Designing an antibody Fv against a MoaD/ThiS family protein

An asparagine in a loop of the target sits among hydrogen-bonding groups from the starting antibody's heavy chain. Nearby strands offer hydrophobic side chains, and charged residues flank them. The target is a MoaD/ThiS family protein from a Candidatus Bathyarchaeota archaeon. Nothing here is measured: all structures and binding effects come from computational prediction.

Target sequence: MLARVVVRFFAWLREEIGVSEIVLDGLGSLADLLSDIRKSLGSRSGAIFEDDGSLRNNVVIAINNRIVSSERSFERISLRDGDIIDIMPLGSGG

Starting Fv: VH: QVQLVQSGSELKKPGASVKVSCKASGYDFNDWAIHWVRQAPGQGLEWMGWIFVNIGIPTYADDFKGRFVFSLDTSVSTAYLQISSLKAEDTAVYYCARSGDGGASFGYWGQGTLVTVSS VL: DIVMTQSPLSLPVTPGEPASISCKSSQSYLGNGFNYLLLAWYLQKPGQSPQLLIYWGSTRASGVPDRFSGSGSGTDFTLKISRVEAEDVGVYYCKQTYELNAFGQGTKLEIK

Backbone model:
Amino acid sequence: MLARVVVRFFAWLREEIGVSEIVLDGLGSLADLLSDIRKSLGSRSGAIFEDDGSLRNNVVIAINNRIVSSERSFERISLRDGDIIDIMPLGSGG
Amino acid sequence: QVQLVQSGSELKKPGASVKVSCKASGYDFNDWAIHWVRQAPGQGLEWMGWIFVNIGIPTYADDFKGRFVFSLDTSVSTAYLQISSLKAEDTAVYYCARSGDGGASFGYWGQGTLVTVSS
Amino acid sequence: DIVMTQSPLSLPVTPGEPASISCKSSQSYLGNGFNYLLLAWYLQKPGQSPQLLIYWGSTRASGVPDRFSGSGSGTDFTLKISRVEAEDVGVYYCKQTYELNAFGQGTKLEIK
């Protein structure tokens, strides 16, 4: 089942990304979502991702207000229609 | 089972401070945001903002940037709302809430804490 | 910003009769046919905390009787109660979760 979700960016990520939110379709897992975000951001993807495609250590991801960025396997996290994915920097000023 | 149990009612004078607690149980406190919602007497529900455990900076709705401070104590699985320089218009019931499984809907609510500010 | 507007604000109902509450968002936010996915309904009974009734526009929360149903199309959403009971009195709120501050103003359901 492919899902429609909203991805929201917070704090300084909004300026780096250029939008506050995006709506994405056709996603099965969080891994798929992150891959699509990385591709669509192009050169701006360094705000969220390391060069090897892993998340930067100062980025936190939550799904429906639950933190999931410490999970071991994003491909096992299924997305559902109406999921809210928040991408947030860890600690402002910190 | 998820529970949010809030501290008891408070009677305060203008200019004082109050700290409302919201003790969570039945889930991993560190994984979920806590939301705060205000309801002034006879009025509707008003979202005040949220805080994730150990993320650092809470998010406040525009009307609550200033005298309202969210904090946490993970050792006792408790969220706090502190209101400084209390005004009469701060008189309200204050709720904590946590999302359920569906679309960040508030599936779990504390019982509410009445804060009354009068001279 | 997205504003949620409820109507009516006051709804007197005879027990056993149906009730219908409208909630309208000021704009589409997830796309036509999908906005309902981020819509929820809450009931606050007299003297109680709010309780979740409906999420994802039409999914009943655990323990909510099947006389409650939610639906929506575009930016118009509806909560229906097929047969109002005395325990259904209270204030009903819609809320969208796309923006961070978006409760409707409430609909007070009363027995007349």

Numbering runs sequentially along each chain. Antibody residues are marked heavy-chain or light-chain, and all others belong to the target. Each mutant is made from, and compared with, the working design, meaning the best so far.

Light-chain G33, in CDR-L1, has no steady contact with the target. Does G33L favour binding or disfavour it?

Prediction: It disfavours it, and the working design stands. The leucine only grazes R4. Light-chain F34 gains packing on V5 and V23, but light-chain L30 loses its hold on R4 and light-chain L38 leaves G82. Replacing the flexible glycine may rearrange the loop for little return.

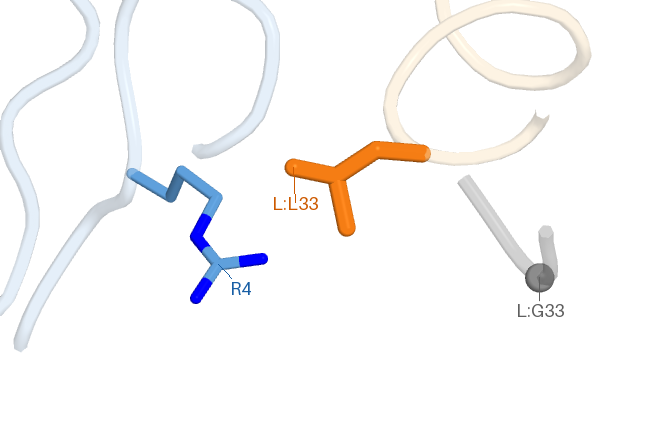
Light-chain G33L near target R4, with the old binder overlaid on the new pose, the old side chain gray, the new one orange and the target blue. Throughout, dashed lines are the polar contacts of just the one model drawn; the text follows the consensus of the predictions, so the two can differ.

Heavy-chain D31 makes a backbone hydrogen bond with I67, heavy-chain W50 packs on F10 and N65, and light-chain L38 rests on G82 and I84. If a mutant combined D31W, W50L and L38M at these positions, would it lose grip on the target?

Prediction: Yes, its grip would loosen greatly, so it is dropped. Heavy-chain W31 packs on I67 and S70 without the backbone bond, heavy-chain L50 has no steady contact, and light-chain M38 keeps the old partners. Losing the bond or the aromatic cover over F10 could be responsible, but the effects cannot be separated.

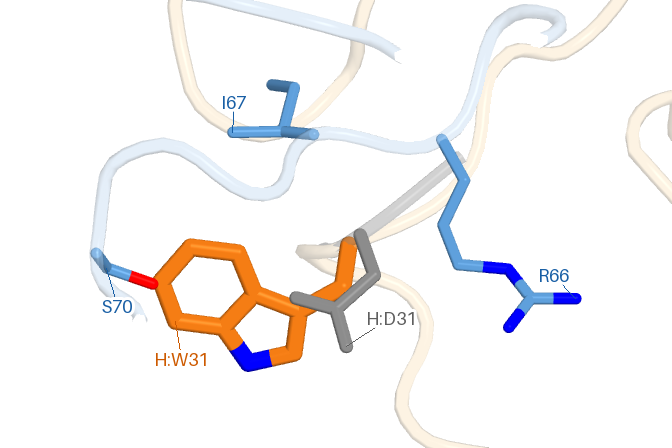
Heavy-chain D31W with target R66, I67 and S70.

Heavy-chain F52, in CDR-H2, packs on A62, N65, I67 and M88. Could F52Y cost the binder some of its grip?

Prediction: No, the grip stays about as before, and the mutation is not adopted. Tyrosine keeps the packing and adds hydrogen bonds to N65 and D86. However, the pose shifts and light-chain L38 loses G82, which may offset the new bonds.

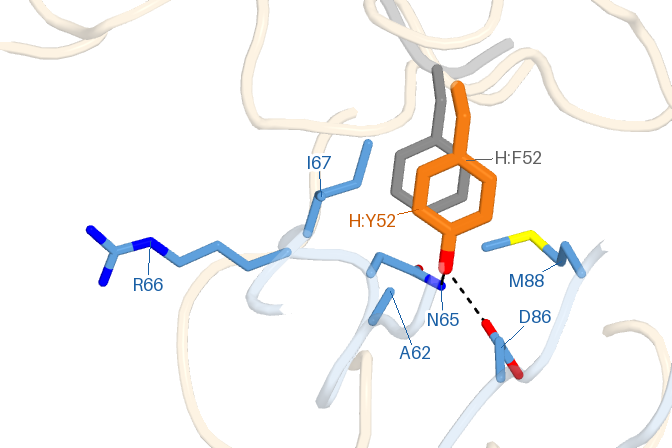
Heavy-chain F52Y among target A62, N65, R66, I67, D86 and M88.

Light-chain G31, in CDR-L1, just brushes R4. By your estimate, does G31L improve, impair or maintain binding?

Prediction: It likely impairs binding severely, and glycine stays. The leucine barely reaches V23, light-chain L30 lets go of R4, and light-chain L38 loses G82. These changes hardly explain so large a drop; the loop may need a backbone shape that glycine adopts more easily.

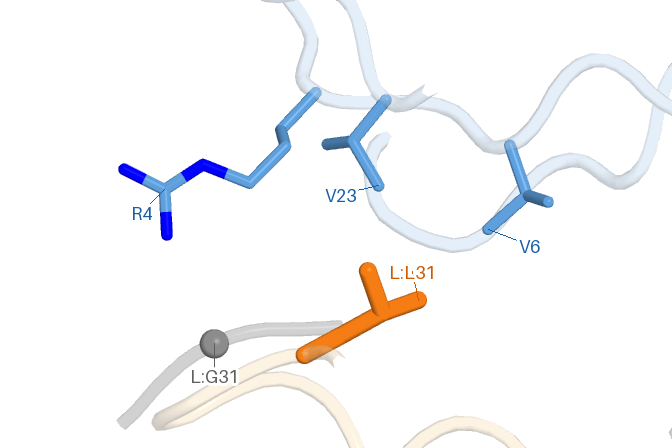
Light-chain G31L near target R4, V6 and V23.

Light-chain Y29 grazes V23, light-chain L30 packs on R4 and V23 with a backbone hydrogen bond to R4, and light-chain T97 has a backbone bond to R8. Would Y29N, L30F and T97N together be a gain or a loss for binding?

Prediction: Neither one, and the working design is unchanged. The new residues make glancing contacts at most, while light-chain Y98 gains packing on R8. The lost contacts appear dispensable, unless that gain compensates for them.

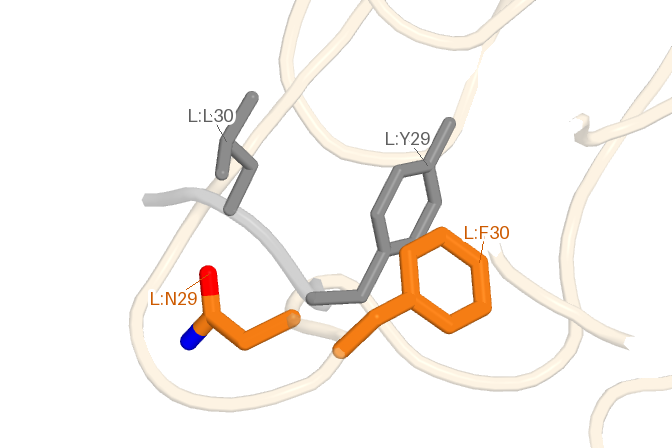
Light-chain L30F and Y29N, with the old binder overlaid on the new pose and no target residue near enough to draw.

Heavy-chain N54, in CDR-H2, has no steady partner on the target. Does N54L favour binding or disfavour it?

Prediction: It favours it, and this mutant becomes the working design. Leucine packs on V60, I67 and L90, probably burying a hydrophobic patch that the polar asparagine leaves unused. Light-chain F34 also gains V5 and V6, and the improvement comes despite light-chain L30 losing R4.

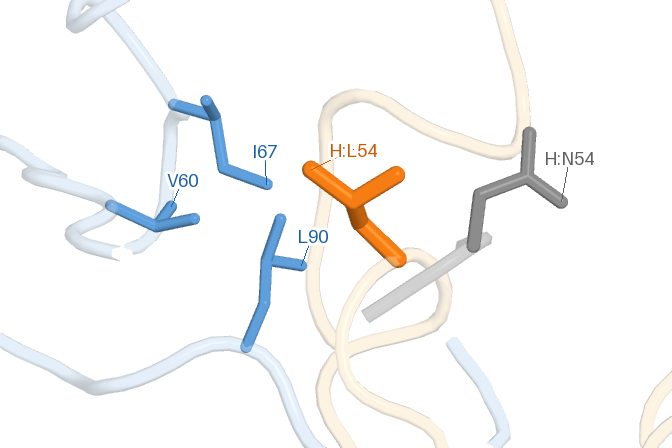
Heavy-chain N54L with target V60, I67 and L90.

Heavy-chain S99, in CDR-H3, packs on N65 and hydrogen-bonds to it. If the S99N mutant were made, would it lose grip?

Prediction: Yes, its grip would loosen, so serine stays. Asparagine keeps those interactions and adds a hydrogen bond to the N64 backbone, and more packing appears elsewhere. The contacts do not explain the loss, though a larger polar group may fit awkwardly against this loop.

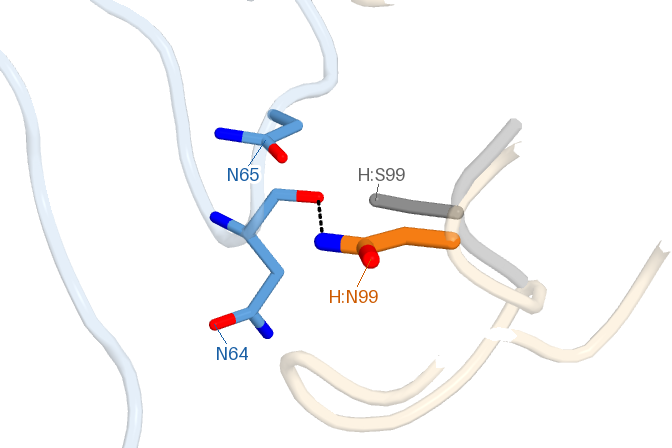
Heavy-chain S99N beside target N64 and N65.

Heavy-chain L54 covers V60, I67 and L90, heavy-chain D101 has no steady contact, and light-chain Y98 packs on V6 and R8 and hydrogen-bonds to E21. Could L54S, D101S and Y98G together cost the binder some grip?

Prediction: Yes, the grip loosens sharply, and the mutant is set aside. Heavy-chain S54 and light-chain G98 barely touch the target, and heavy-chain S101 stays out of contact. Light-chain Y29 picks up E21. Stripping side chains from two packing sites is the likely cause, although their shares are unknown.

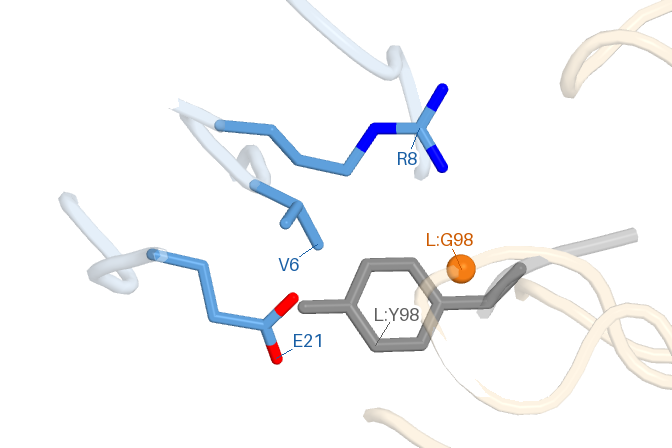
Light-chain Y98G with target V6, R8 and E21.

Heavy-chain S99 still lies against N65 and hydrogen-bonds to it. Would you estimate that S99Q improves, impairs or maintains binding?

Prediction: It likely impairs binding greatly, and serine is retained. Glutamine packs on N64 and N65 and bonds to both the side chain and backbone of N65. Again the contacts look favourable, but the penalty grows from asparagine to the longer glutamine, which suggests limited room.

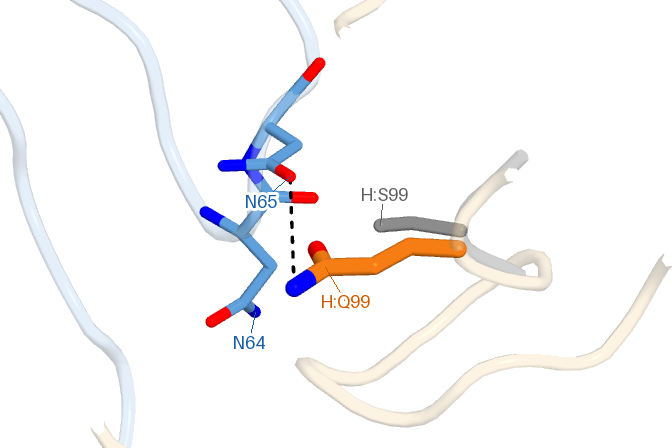
Heavy-chain S99Q beside target N64 and N65.

Heavy-chain L54 rests on V60, I67 and L90. Would L54V be a gain or a loss for binding?

Prediction: A loss, so leucine remains. Valine keeps only I67. It is hydrophobic too, but seems too short to span the patch.

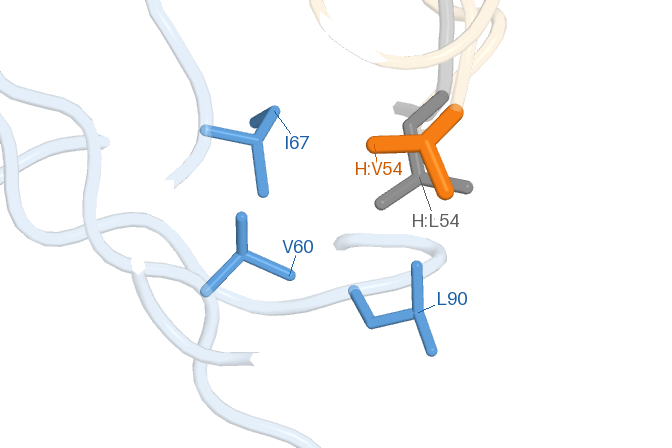
Heavy-chain L54V with target V60, I67 and L90.

Heavy-chain F52 packs on A62, N65, I67 and M88, now with leucine two positions away. Does F52Y favour binding or disfavour it in this setting?

Prediction: It favours it, and joins the working design. The ring keeps its partners and also packs on D86, while the hydroxyl bonds to N65 and D86. Since the same mutation is neutral in the starting design, heavy-chain L54 may steady the loop so that these bonds pay off.

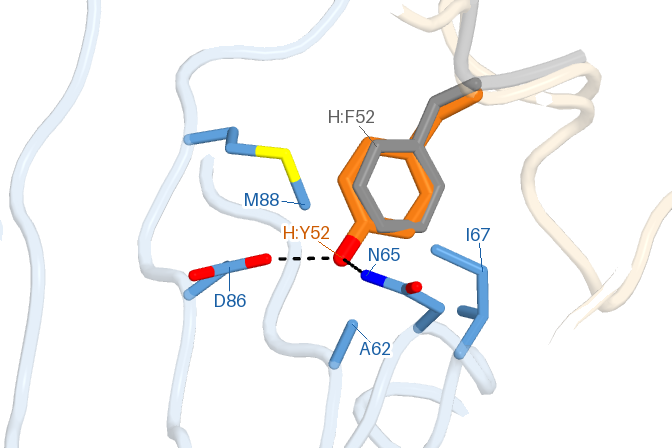
Heavy-chain F52Y among target A62, N65, I67, D86 and M88.

Light-chain G33 now grazes R4. If G33L were made in this working design, would the grip weaken?

Prediction: No, it would stay about the same, and glycine is kept. The leucine finds no steady contact, and the other contacts hold. The earlier penalty seems to depend on the surrounding design.

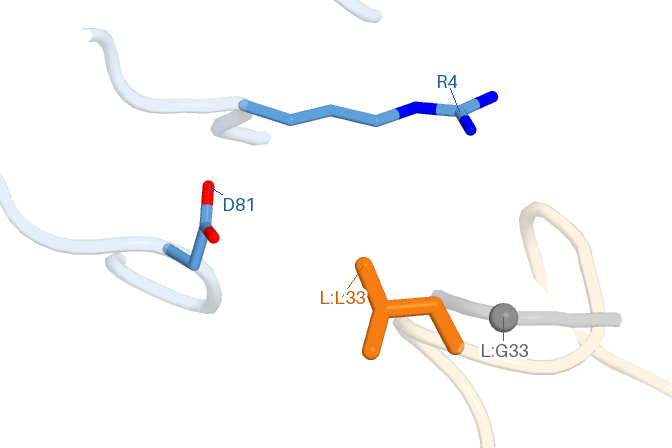
Light-chain G33L near target R4 and D81.

Light-chain F34 packs on R4 and G82, light-chain W56 in CDR-L2 packs on R80, and light-chain T97 brushes I84. Could F34E, W56K and T97D together cost the binder some grip?

Prediction: No, the grip tightens, and all three mutations enter the working design. Light-chain K56 forms a salt bridge with D83, hydrogen-bonds to the D81 backbone and packs on D81 and G82, although it lies near the like-charged R80. Light-chain E34 grazes R4, and light-chain D97 grazes R8 and I84. Lysine suits this acidic loop, and the new acids may complement the arginines, but no single mutation can be credited.

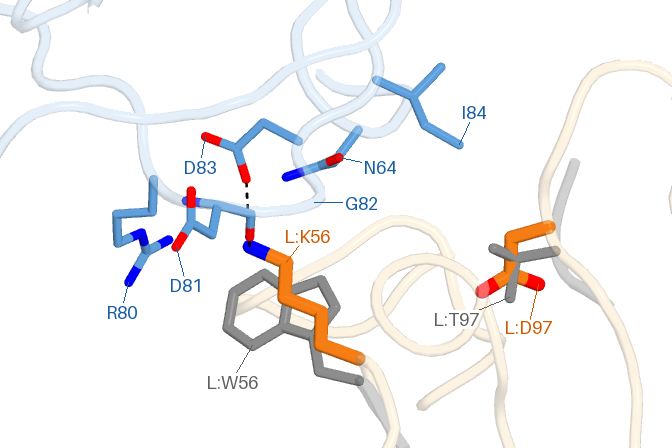
Light-chain W56K and T97D with target N64, R80, D81, G82, D83 and I84.

Heavy-chain D31, in CDR-H1, meets I67 backbone to backbone. What is your estimate: does D31E improve, impair or maintain binding?

Prediction: It likely maintains binding, and is not carried forward. Glutamate keeps the backbone bond and reaches R66 to form a salt bridge. Such a pair may gain little when it competes with water.

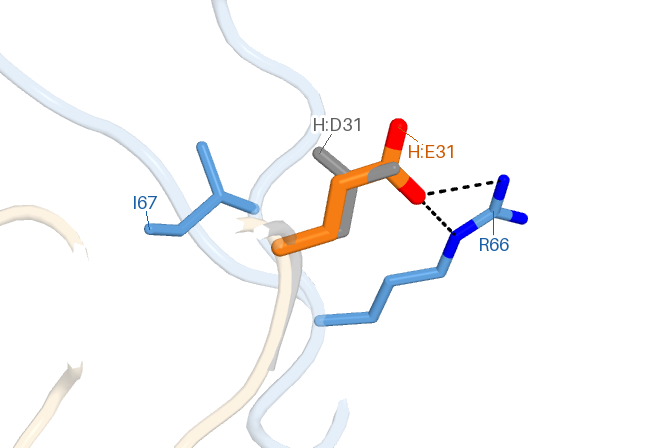
Heavy-chain D31E with target R66 and I67.

Light-chain G33, now next to a glutamate, has no steady target contact. Would G33L be a gain or a loss here?

Prediction: Neither one, so the working design stands. Leucine does pack on R4 this time, but touching a flexible, charged side chain probably buries little hydrophobic surface.

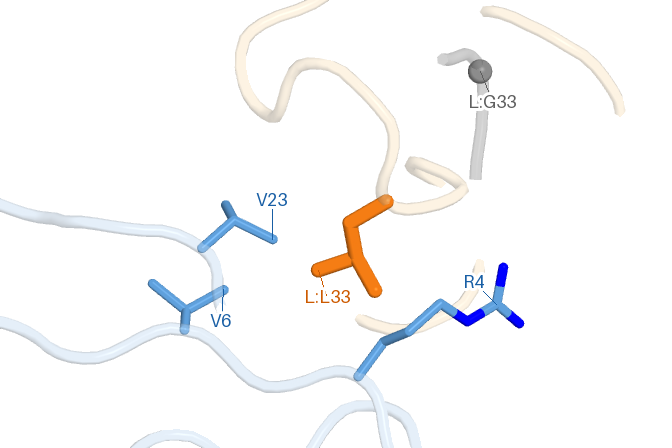
Light-chain G33L near target R4, V6 and V23, with the old binder overlaid on the new pose.

Heavy-chain Y52 bonds to N65 and D86, light-chain K56 pairs with D83, and light-chain Y98 engages V6, R8 and E21. Does combining Y52F, K56W and Y98S favour binding or disfavour it?

Prediction: It disfavours it, and the mutant is dropped. Heavy-chain F52 keeps most of the packing but lacks the hydrogen bonds. Light-chain W56 packs on R80 and G82 without a salt bridge, and light-chain S98 only brushes R8, while light-chain Y29 takes up V6 and E21. The loss agrees with the earlier advantage of tyrosine at heavy-chain position 52, but any of the three may contribute.

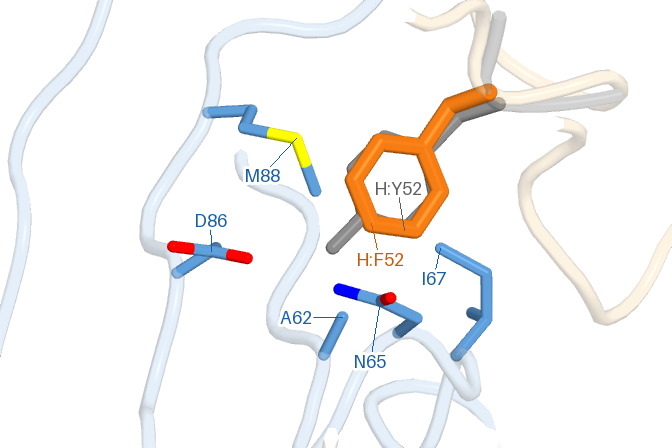
Heavy-chain Y52F among target A62, N65, I67, D86 and M88.

The best design overall carries heavy-chain F52Y and N54L with light-chain F34E, W56K and T97D. It is predicted to bind far better than the start, and its interface is modelled with confidence.

Final Fv: VH: QVQLVQSGSELKKPGASVKVSCKASGYDFNDWAIHWVRQAPGQGLEWMGWIYVLIGIPTYADDFKGRFVFSLDTSVSTAYLQISSLKAEDTAVYYCARSGDGGASFGYWGQGTLVTVSS VL: DIVMTQSPLSLPVTPGEPASISCKSSQSYLGNGENYLLLAWYLQKPGQSPQLLIYKGSTRASGVPDRFSGSGSGTDFTLKISRVEAEDVGVYYCKQDYELNAFGQGTKLEIK

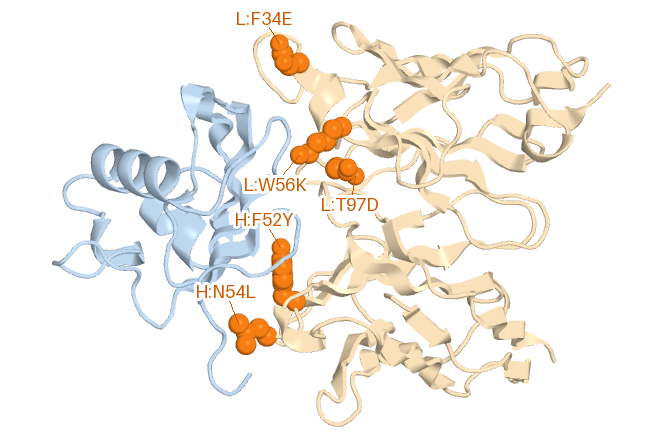
The final complex, with the target pale blue, the binder pale orange and the side chains that differ from the start shown as orange spheres.

The predictions favour a binder that surrounds N65 with well-fitted polar partners and covers the hydrophobic surface beside it. Heavy-chain A33 and H35 hydrogen-bond to N65, and heavy-chain D31 bonds to the I67 backbone. Heavy-chain position 99 does best as a small serine. Heavy-chain position 54 wants leucine's reach across V60 and I67, and with that in place, heavy-chain position 52 prefers tyrosine, which packs on A62 and M88 while bonding to N65 and D86.

With weaker evidence, from combined mutations only, the predictions also favour heavy-chain W50 over F10, light-chain Y98 against V6 and E21, and light-chain K56 beside D83, accompanied by acids at light-chain positions 34 and 97. They argue against enlarging heavy-chain S99, shortening heavy-chain L54 or putting leucine in place of light-chain G31. Extra contacts alone are a poor guide, since neither a salt bridge to R66 nor leucine packing on R4 brings a predicted gain.